Side-chain swaps in a minibinder against DinB

The binder covers a patch of the damage-inducible protein DinB from Cytophagaceae that takes in a loop rich in nonpolar residues, the helix beside it, and a lysine-bearing turn between two strands. All structures and binding effects here, however plausible, are computed rather than measured.

Target sequence: MDHYKSLIEYNIQSNQRVLAQLRDFPQPDFEKELGGSFPSLKLTIRHLLESDWLWLKRWQGEPLAMLPAHWITNSVEEIQAIWEPIQDDIESYFSICLPDQLERSVRFTTKKGDTYALLLWQTINHVVNHGTYHRGQITNMVRMLGYQPVVTELFLFFNENNRVEQSNTLS

Starting minibinder, 66 residues: MSLDEMFDRYINNGLGIENAAKFTPEQRARLKARYAEAMADPYSDEDATPVLFTEEDVELIRRVRQ

Folding the sequences together gives this model.
């Protein structure tokens, strides 16, 4: 369980660090179409927000993705205001998750109507891998705009956690 | 696959056929229109992007699941 909690924390922290950098960008740069799967920083970030919300609902047993109101996601600040409570709920969900639940089945139906059943640990790995995939696209777009992207590599996250754990054990 | 067939798969597989059958024709048409808007998004084919329903529609969906 602790391993999967760390992966969730990594994914959330990495998204928060990226969003914090993008807050300093001029709005035209945030919106500029550069190509790719999602052609702008804004659309790629919006997709990550939607993915987190969708997976939270799937983990909570809501097999269809239902959004009761239209999200307003024009600025980084607006996206952050929507995303932070979702990130808090994801952390809260896993804070009470017991290790034997890692093998439970998560069932869901995609927008195309296909039905899947994955083990909880498989869905966690997918969400973190999916986040890393799109942060790679964000890194490339940040460079295309002439900025130096923040670094969100997993080994750096683990290295920092190992340093904190060493300090807390007074060794 | 047509939009009609895709919507039917979405609602039937997501809610179960028994629950999906509880919608009136008018309610079903309204949900389908929202679904069609979501499927028209050119950037979400790979990922399961949420369908944006009105608050009334969300409450209707939740009621049929109970």
């Amino acid at each position: 369980m602790d391993h999967y909690k760390s992966l969730i924390e990594y994914n959330i922290q990495s998204n928060q660090r990226v969003l914090a950098q993008l807050r300093d960008f001029p709005q035209p740069d945030f919106e500029k179409e550069l190509g790719g799967s999602f052609p702008s920083l804004k659309l790629t970030i919006r997709h990550l927000l939607e993915s987190d919300w969708l997976w939270l609902k799937r983990w909570q047993g809501e097999p269809l993705a239902m959004l009761p109101a239209h999200w307003i996601t024009n600025s980084v600040e607006e996206i952050q205001a929507i995303w932070e409570p979702i990130q808090d709920d994801i952390e809260s969900y896993f804070s009470i998750c017991l290790p034997d639940q890692l093998e439970r089945s998560v069932r869901f139906t995609t927008k195309k109507g296909d039905t899947y059943a994955l083990l909880l640990w498989q869905t966690i790995n997918h969400v973190v891998n999916h986040g890393t995939y799109h942060r790679g696209q964000i890194t490339n777009m940040v460079r295309m705009l002439g900025y130096q992207p923040v670094v969100t590599e997993l080994f750096l996250f683990f290295n920092e956690n190992n340093r904190v754990e060493q300090s807390n054990t007074l060794s | 696959m047509s939009l009609d067939e895709m919507f039917d798969r979405y609602i039937n597989n997501g809610l179960g056929i028994e629950n999906a059958a509880k919608f009136t024709p008018e309610q079903r048409a309204r949900l389908k229109a929202r679904y069609a808007e979501a499927m028209a998004d050119p950037y979400s084919d790979e990922d399961a992007t949420p369908v944006l329903f009105t608050e009334e529609d969300v409450e209707l969906i939740r009621r049929v699941r109970q």

Each candidate is made from the running best, initially the starting design, and compared with it. Target residues are labelled as such; all others are the binder's.

Candidate 1. Introduce Y35->I, Y43->F and I61->M, and predicted binding declines. Beforehand, Y35 hydrogen-bonds to the backbone of target K111, Y43 rests on target F38, P39 and L43, and I61 meets target M66. The variant cannot be placed reliably, so no single swap can be blamed.

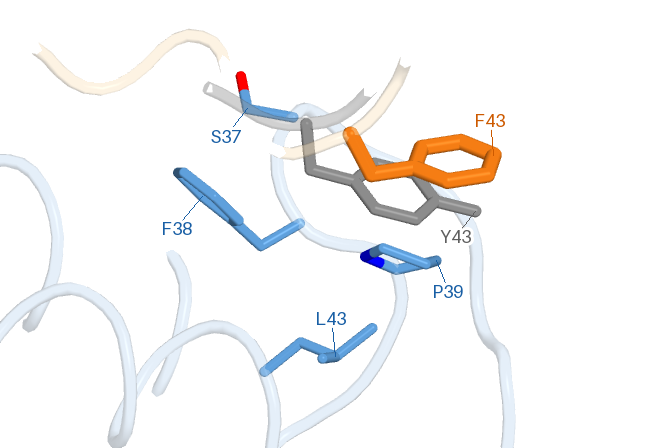
Y43->F, with the variant laid onto the earlier pose, shows the old side chain in gray, the new in orange, and target F38, P39 and L43 in blue. Only one of the repeated predictions is pictured each time, with dashes for its possible hydrogen bonds; only those that persist from model to model count as bonds in the text.

Candidate 2. With R9->K and N13->G installed in helix 1, the design is predicted to bind about equally well. Lysine keeps the salt bridge to target D114, and glycine keeps the backbone hydrogen bond to target T109. Bonds to the backbone of target K112 and G113 disappear, suggesting that they are dispensable. Neither swap is kept.

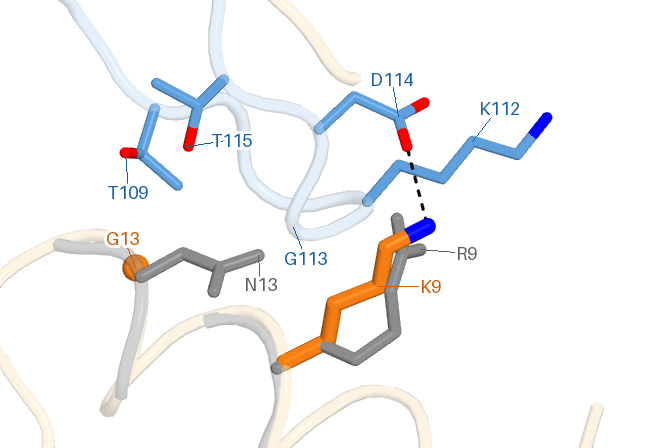
R9->K and N13->G appear beside target T109, K112, G113 and D114.

Candidate 3. The computed outcome of R9->K, G14->S and A38->D for target engagement is essentially no change. K9 still pairs with target D114, S14 settles against target L64, and D38 in helix 3 forms a salt bridge with target K111. The added contacts bring no evident benefit, and the starting design stays.

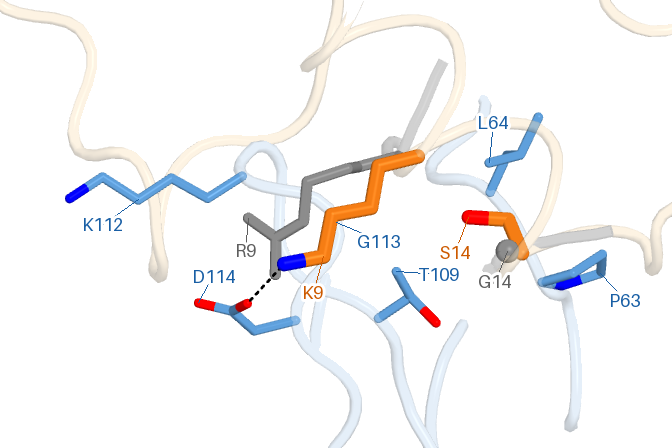
R9->K and G14->S are drawn with target P63, L64, G113 and D114.

Candidate 4. Our calculations indicate that A48->S, P50->V and R65->E are together about neutral toward complex formation. Loop position 48 still only grazes the target, while V50 trades proline's contacts with target E50 and W53 for target L54 and L67. In helix 4, E65 loses arginine's hydrogen bond to the backbone of target G61. Nothing carries forward.

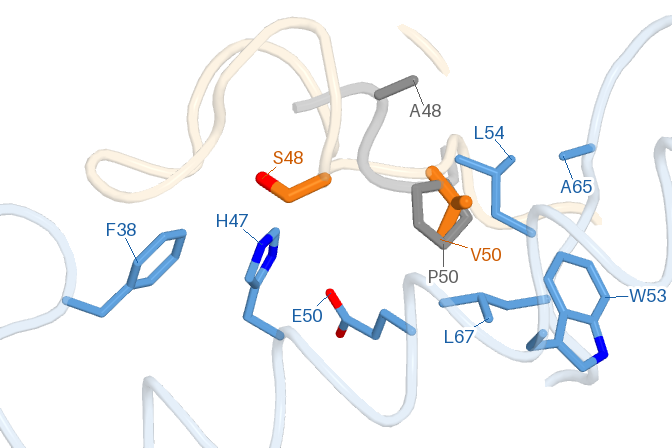
P50->V and A48->S are shown near target E50, W53, L54 and L67.

Candidate 5. For Y35->N, M39->Y and R62->H, the direction of predicted binding is downward. Y35 and M39 in helix 3 originally press against target K111, whereas R62 hardly reaches the target. Disturbed packing around that lysine is a plausible cause, but the variant has no dependable pose to confirm it.

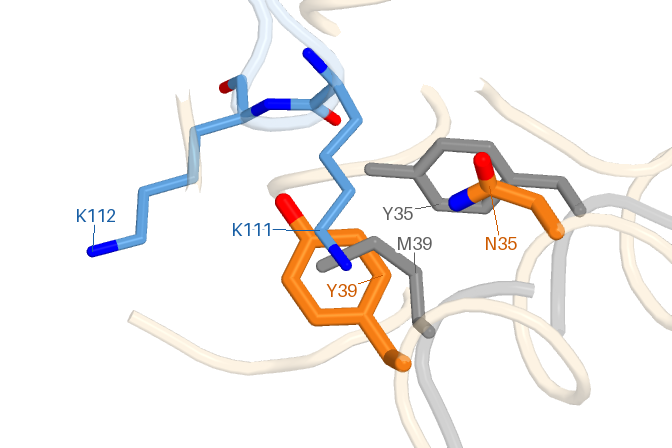
M39->Y and Y35->N appear with target K111 and K112.

Candidate 6. Introduce Y10->K and N13->V, and what you get is a decline in modelled binding. Y10 lies against target L64, T110 and K111, so lysine would replace a broad ring with a positive charge near another. Valine also lacks the amide with which N13 bonds to target G113. Either could matter, and the new placement is uncertain.

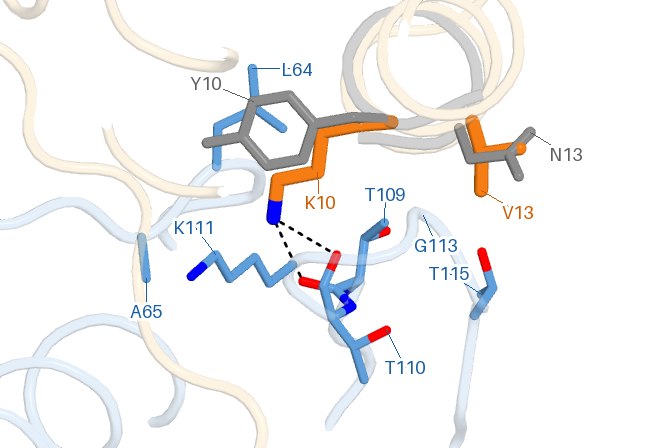
Y10->K and N13->V are shown with target L64, T109, K111 and G113.

Candidate 7. With A48->D installed, the design is predicted to be a superior binder. Alanine only brushes target L54, whereas aspartate forms a salt bridge with target R58 and contacts target T110. Its loop neighbours E46, D47 and T49 gain hydrogen bonds to target S37, H134 and K111, respectively, so the charge pair may anchor the whole loop. This becomes the running best.

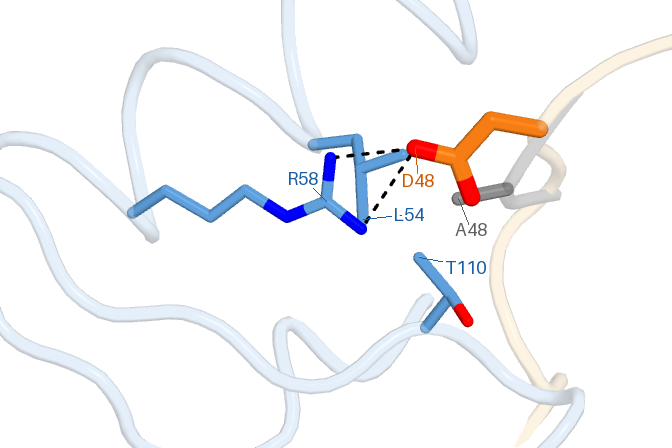
A48->D is drawn among target L54, R58 and T110.

Candidate 8. The outcome of Y10->E for target engagement is a large predicted loss. In the running best, the tyrosine hydrogen-bonds to the backbone of target L64 and nestles against target L64, T110 and K111. No trustworthy pose emerges for glutamate, whose smaller, charged side chain probably cannot replace that aromatic packing.

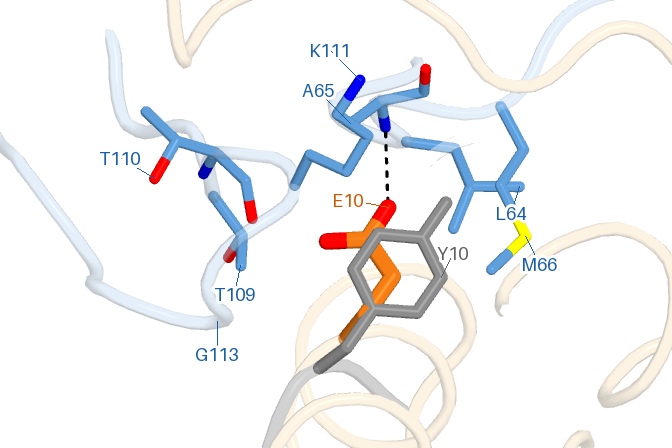
Y10->E appears beside target L64, T110 and K111.

Candidate 9. Our calculations indicate that R9->K, L52->V and I61->Y favor complex formation. K9 retains the salt bridge to target D114, and V52 covers target L67 and A69 as leucine does. Y61 keeps target M66 and adds packing and a hydrogen bond at target L64. Nearby, E55 gains a bond to target H70, and V58 reaches target P68. No swap is isolated, and all three enter the running best.

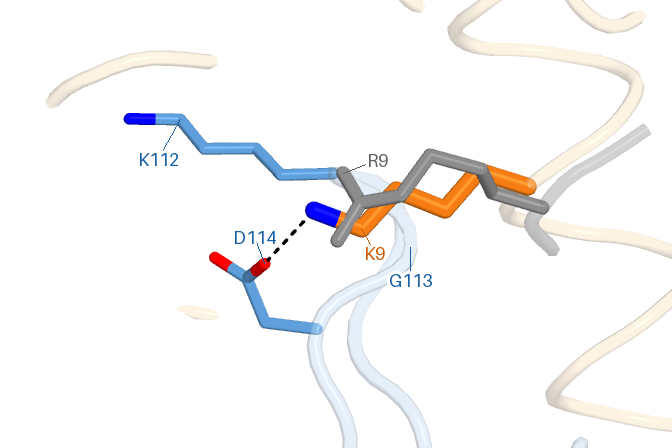
R9->K is shown with target K112, G113 and D114.

Candidate 10. For N13->F and F53->M, predicted binding heads steeply downward. F13 gives up the hydrogen bond to target G113 and spreads over target R107, F108, T109 and T115. M53 preserves the contact with target M66 and the backbone bonds to target L67 and A69, while helix 4 loses contacts through V58 and R65. Bulk at position 13, the missing ring at 53, or both may be responsible.

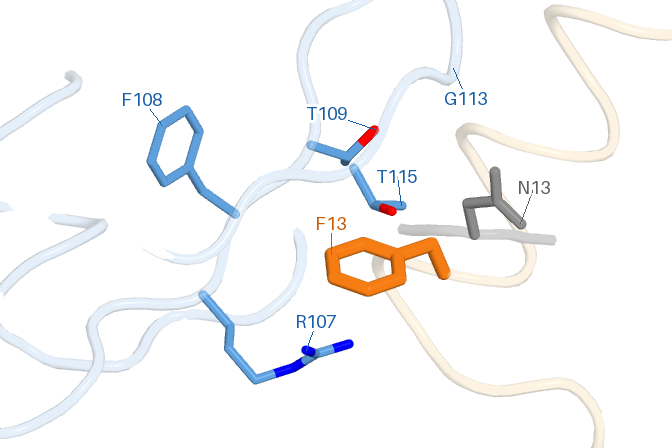
N13->F is drawn against target R107, F108, T109 and T115.

Candidate 11. Introduce G14->S and S44->Q, and computed binding falls. Both original residues merely skim the target. S14 now meets target L64, and Q44 lies against target K111 and hydrogen-bonds to it, although V58 leaves target P68. These contacts do not readily explain the decline.

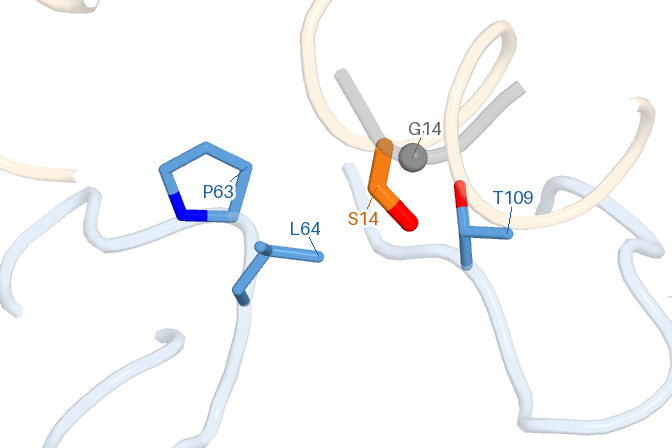
G14->S appears near target P63, L64 and T109.

Candidate 12. With P50->G installed, the design is expected to be a roughly equivalent binder. Proline sits on target E50, W53, L54 and L67, and glycine surrenders nearly all of that packing. The proline ring therefore seems to contribute less than its contacts suggest. The running best keeps P50.

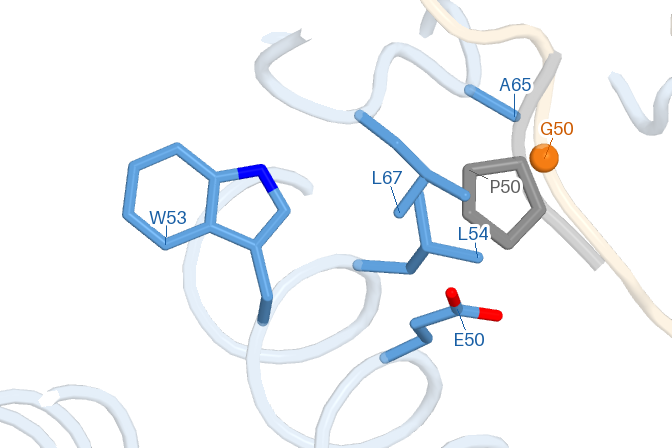
P50->G is shown with target E50, W53, L54 and L67.

Candidate 13. The modelled outcome of D48->G for target engagement is a loss. The salt bridge to target R58 vanishes, and glycine makes no lasting contact in its place. Added loop flexibility may contribute, but together with candidate 7, this points to the carboxylate as the useful feature.

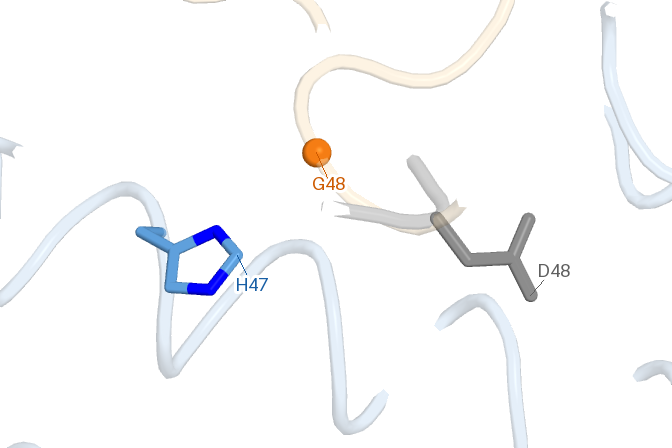
D48->G is shown with target H47, the old binder laid onto the new pose.

Candidate 14. Our calculations indicate that Y61->V is about neutral toward complex formation. Valine still touches target M66 but loses the packing and hydrogen bond at target L64. Tyrosine's extra reach is thus unlikely to explain candidate 9 by itself. Y61 stays in the running best.

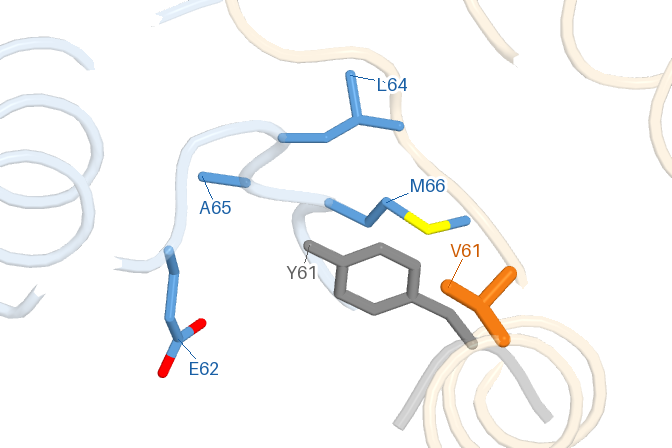
Y61->V is drawn beside target E62, L64 and M66.

Candidate 15. For G14->V and D47->N, the direction of computed binding is downward. D47 hydrogen-bonds to target H47, H130 and H134, whereas neutral asparagine only leans on target F38 and H47. V14 gains packing on target P63, L64 and T109, but Y10 leaves target L64, and V51 and F53 lose their backbone bonds to target L67. Crowding at position 14 and the lost acid are both plausible causes.

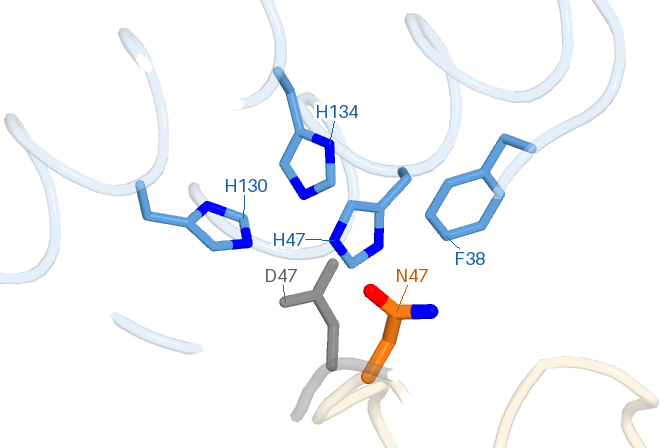
D47->N appears among target F38, H47, H130 and H134.

Candidate 16. Introduce D41->E and V58->I, and what you get is an improvement in predicted binding. Neither acid at loop position 41 holds a contact with the target. I58 occupies valine's place on target M66 and P68, perhaps filling it better, and R62 gains a salt bridge to target E62. The credit cannot be divided, and both swaps join the running best.

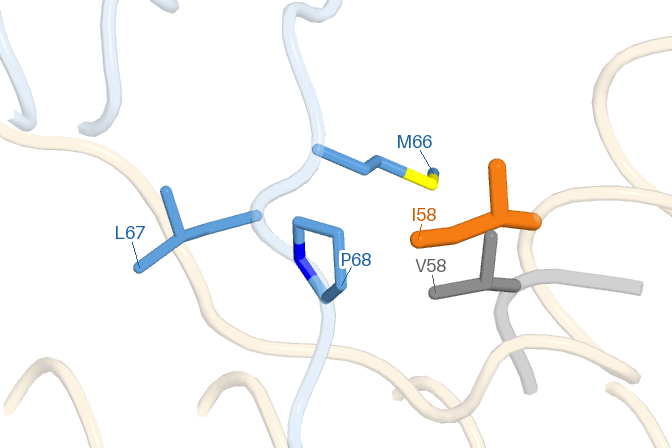
V58->I is shown against target M66, L67 and P68.

Candidate 17. With K9->A and F53->M installed, the design is predicted to be a far inferior binder. Alanine still touches target G113 but cannot pair with target D114. M53 again keeps phenylalanine's partners. Its presence in two large losses suggests that the ring matters, although it never appears alone and the missing salt bridge may also be costly.

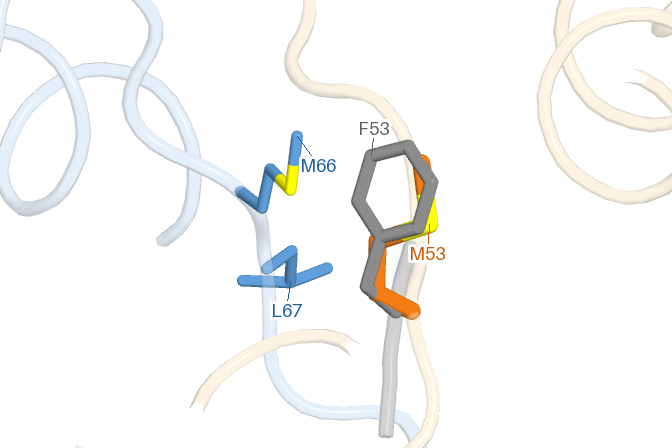
F53->M is drawn with target M66 and L67.

Candidate 18. The outcome of N13->Q for target engagement is a predicted loss. The backbone bond to target T109 survives, but the longer amide hydrogen-bonds to target T115 instead of target G113. Since glycine is tolerated here, a poorer fit of the larger side chain seems a likelier cause than the missing bond.

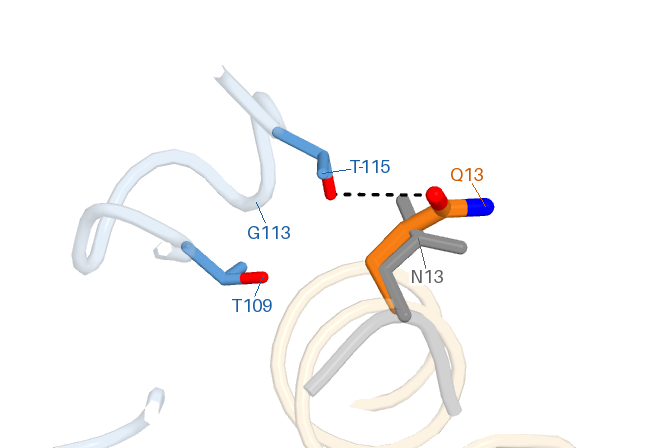
N13->Q appears beside target T109, G113 and T115.

Candidate 19. Our calculations indicate that E46->D, T49->D and P50->F strongly disfavor complex formation. In the running best it is now E46, rather than D47, that bonds to target H47, H130 and H134, and the shorter D46 only rests on target F38. D49 loses threonine's hydrogen bond to target K111, while F50 keeps proline's partners. Lost reach to the histidines is a reasonable explanation, though no swap is isolated.

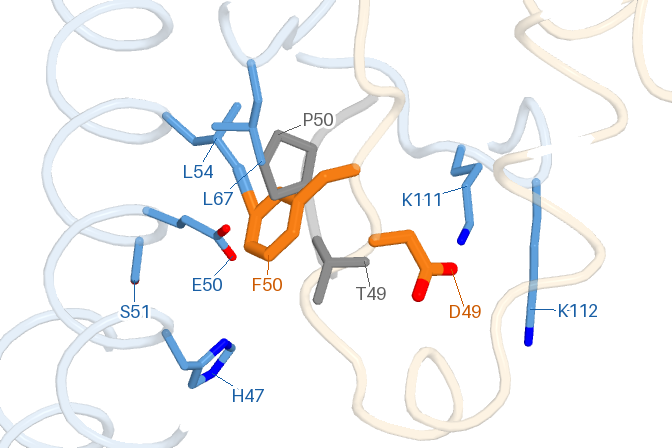
P50->F and T49->D are shown with target E50, L54, L67 and K111.

The overall best is candidate 16, which carries R9->K, D41->E, A48->D, L52->V, V58->I and I61->Y. It is predicted to bind far better than the starting design, with moderate confidence in the modelled interface.

Final sequence: MSLDEMFDKYINNGLGIENAAKFTPEQRARLKARYAEAMAEPYSDEDDTPVVFTEEDIELYRRVRQ

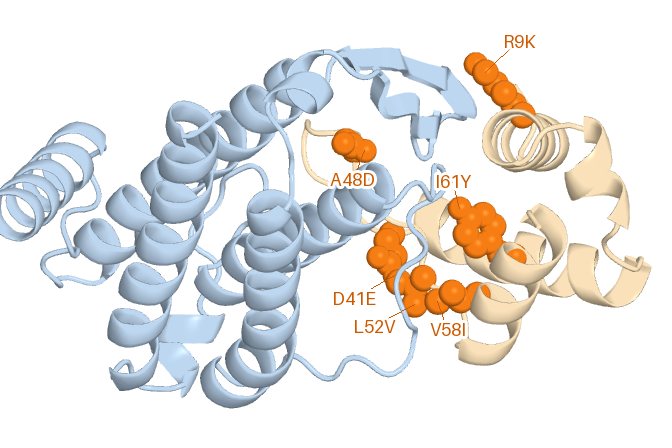
The final complex has the target in pale blue and the binder in pale orange, with side chains that differ from the start as orange spheres.

Against this target, the predictions most clearly favor an aspartate at position 48 facing target R58, a tyrosine at 10 against target L64, T110 and K111, and asparagine over glutamine at 13. Each is supported by a swap made alone. Combined swaps suggest, less firmly, a positive side chain at 9 for target D114, phenylalanine at 53 on target M66, Y35 and M39 around target K111, and a loop acid at 46 or 47 that reaches the target's histidines. Helix 4 appears suited to hydrophobic side chains over target M66 and P68, with isoleucine at 58 and either tyrosine or valine at 61. Position 50 tolerates small replacements.

The predictions argue against stripping the acid from position 48, placing a charge at 10, or enlarging 13 and possibly 14. Extra contacts alone are a poor guide, since several candidates gain them with no improvement in predicted binding.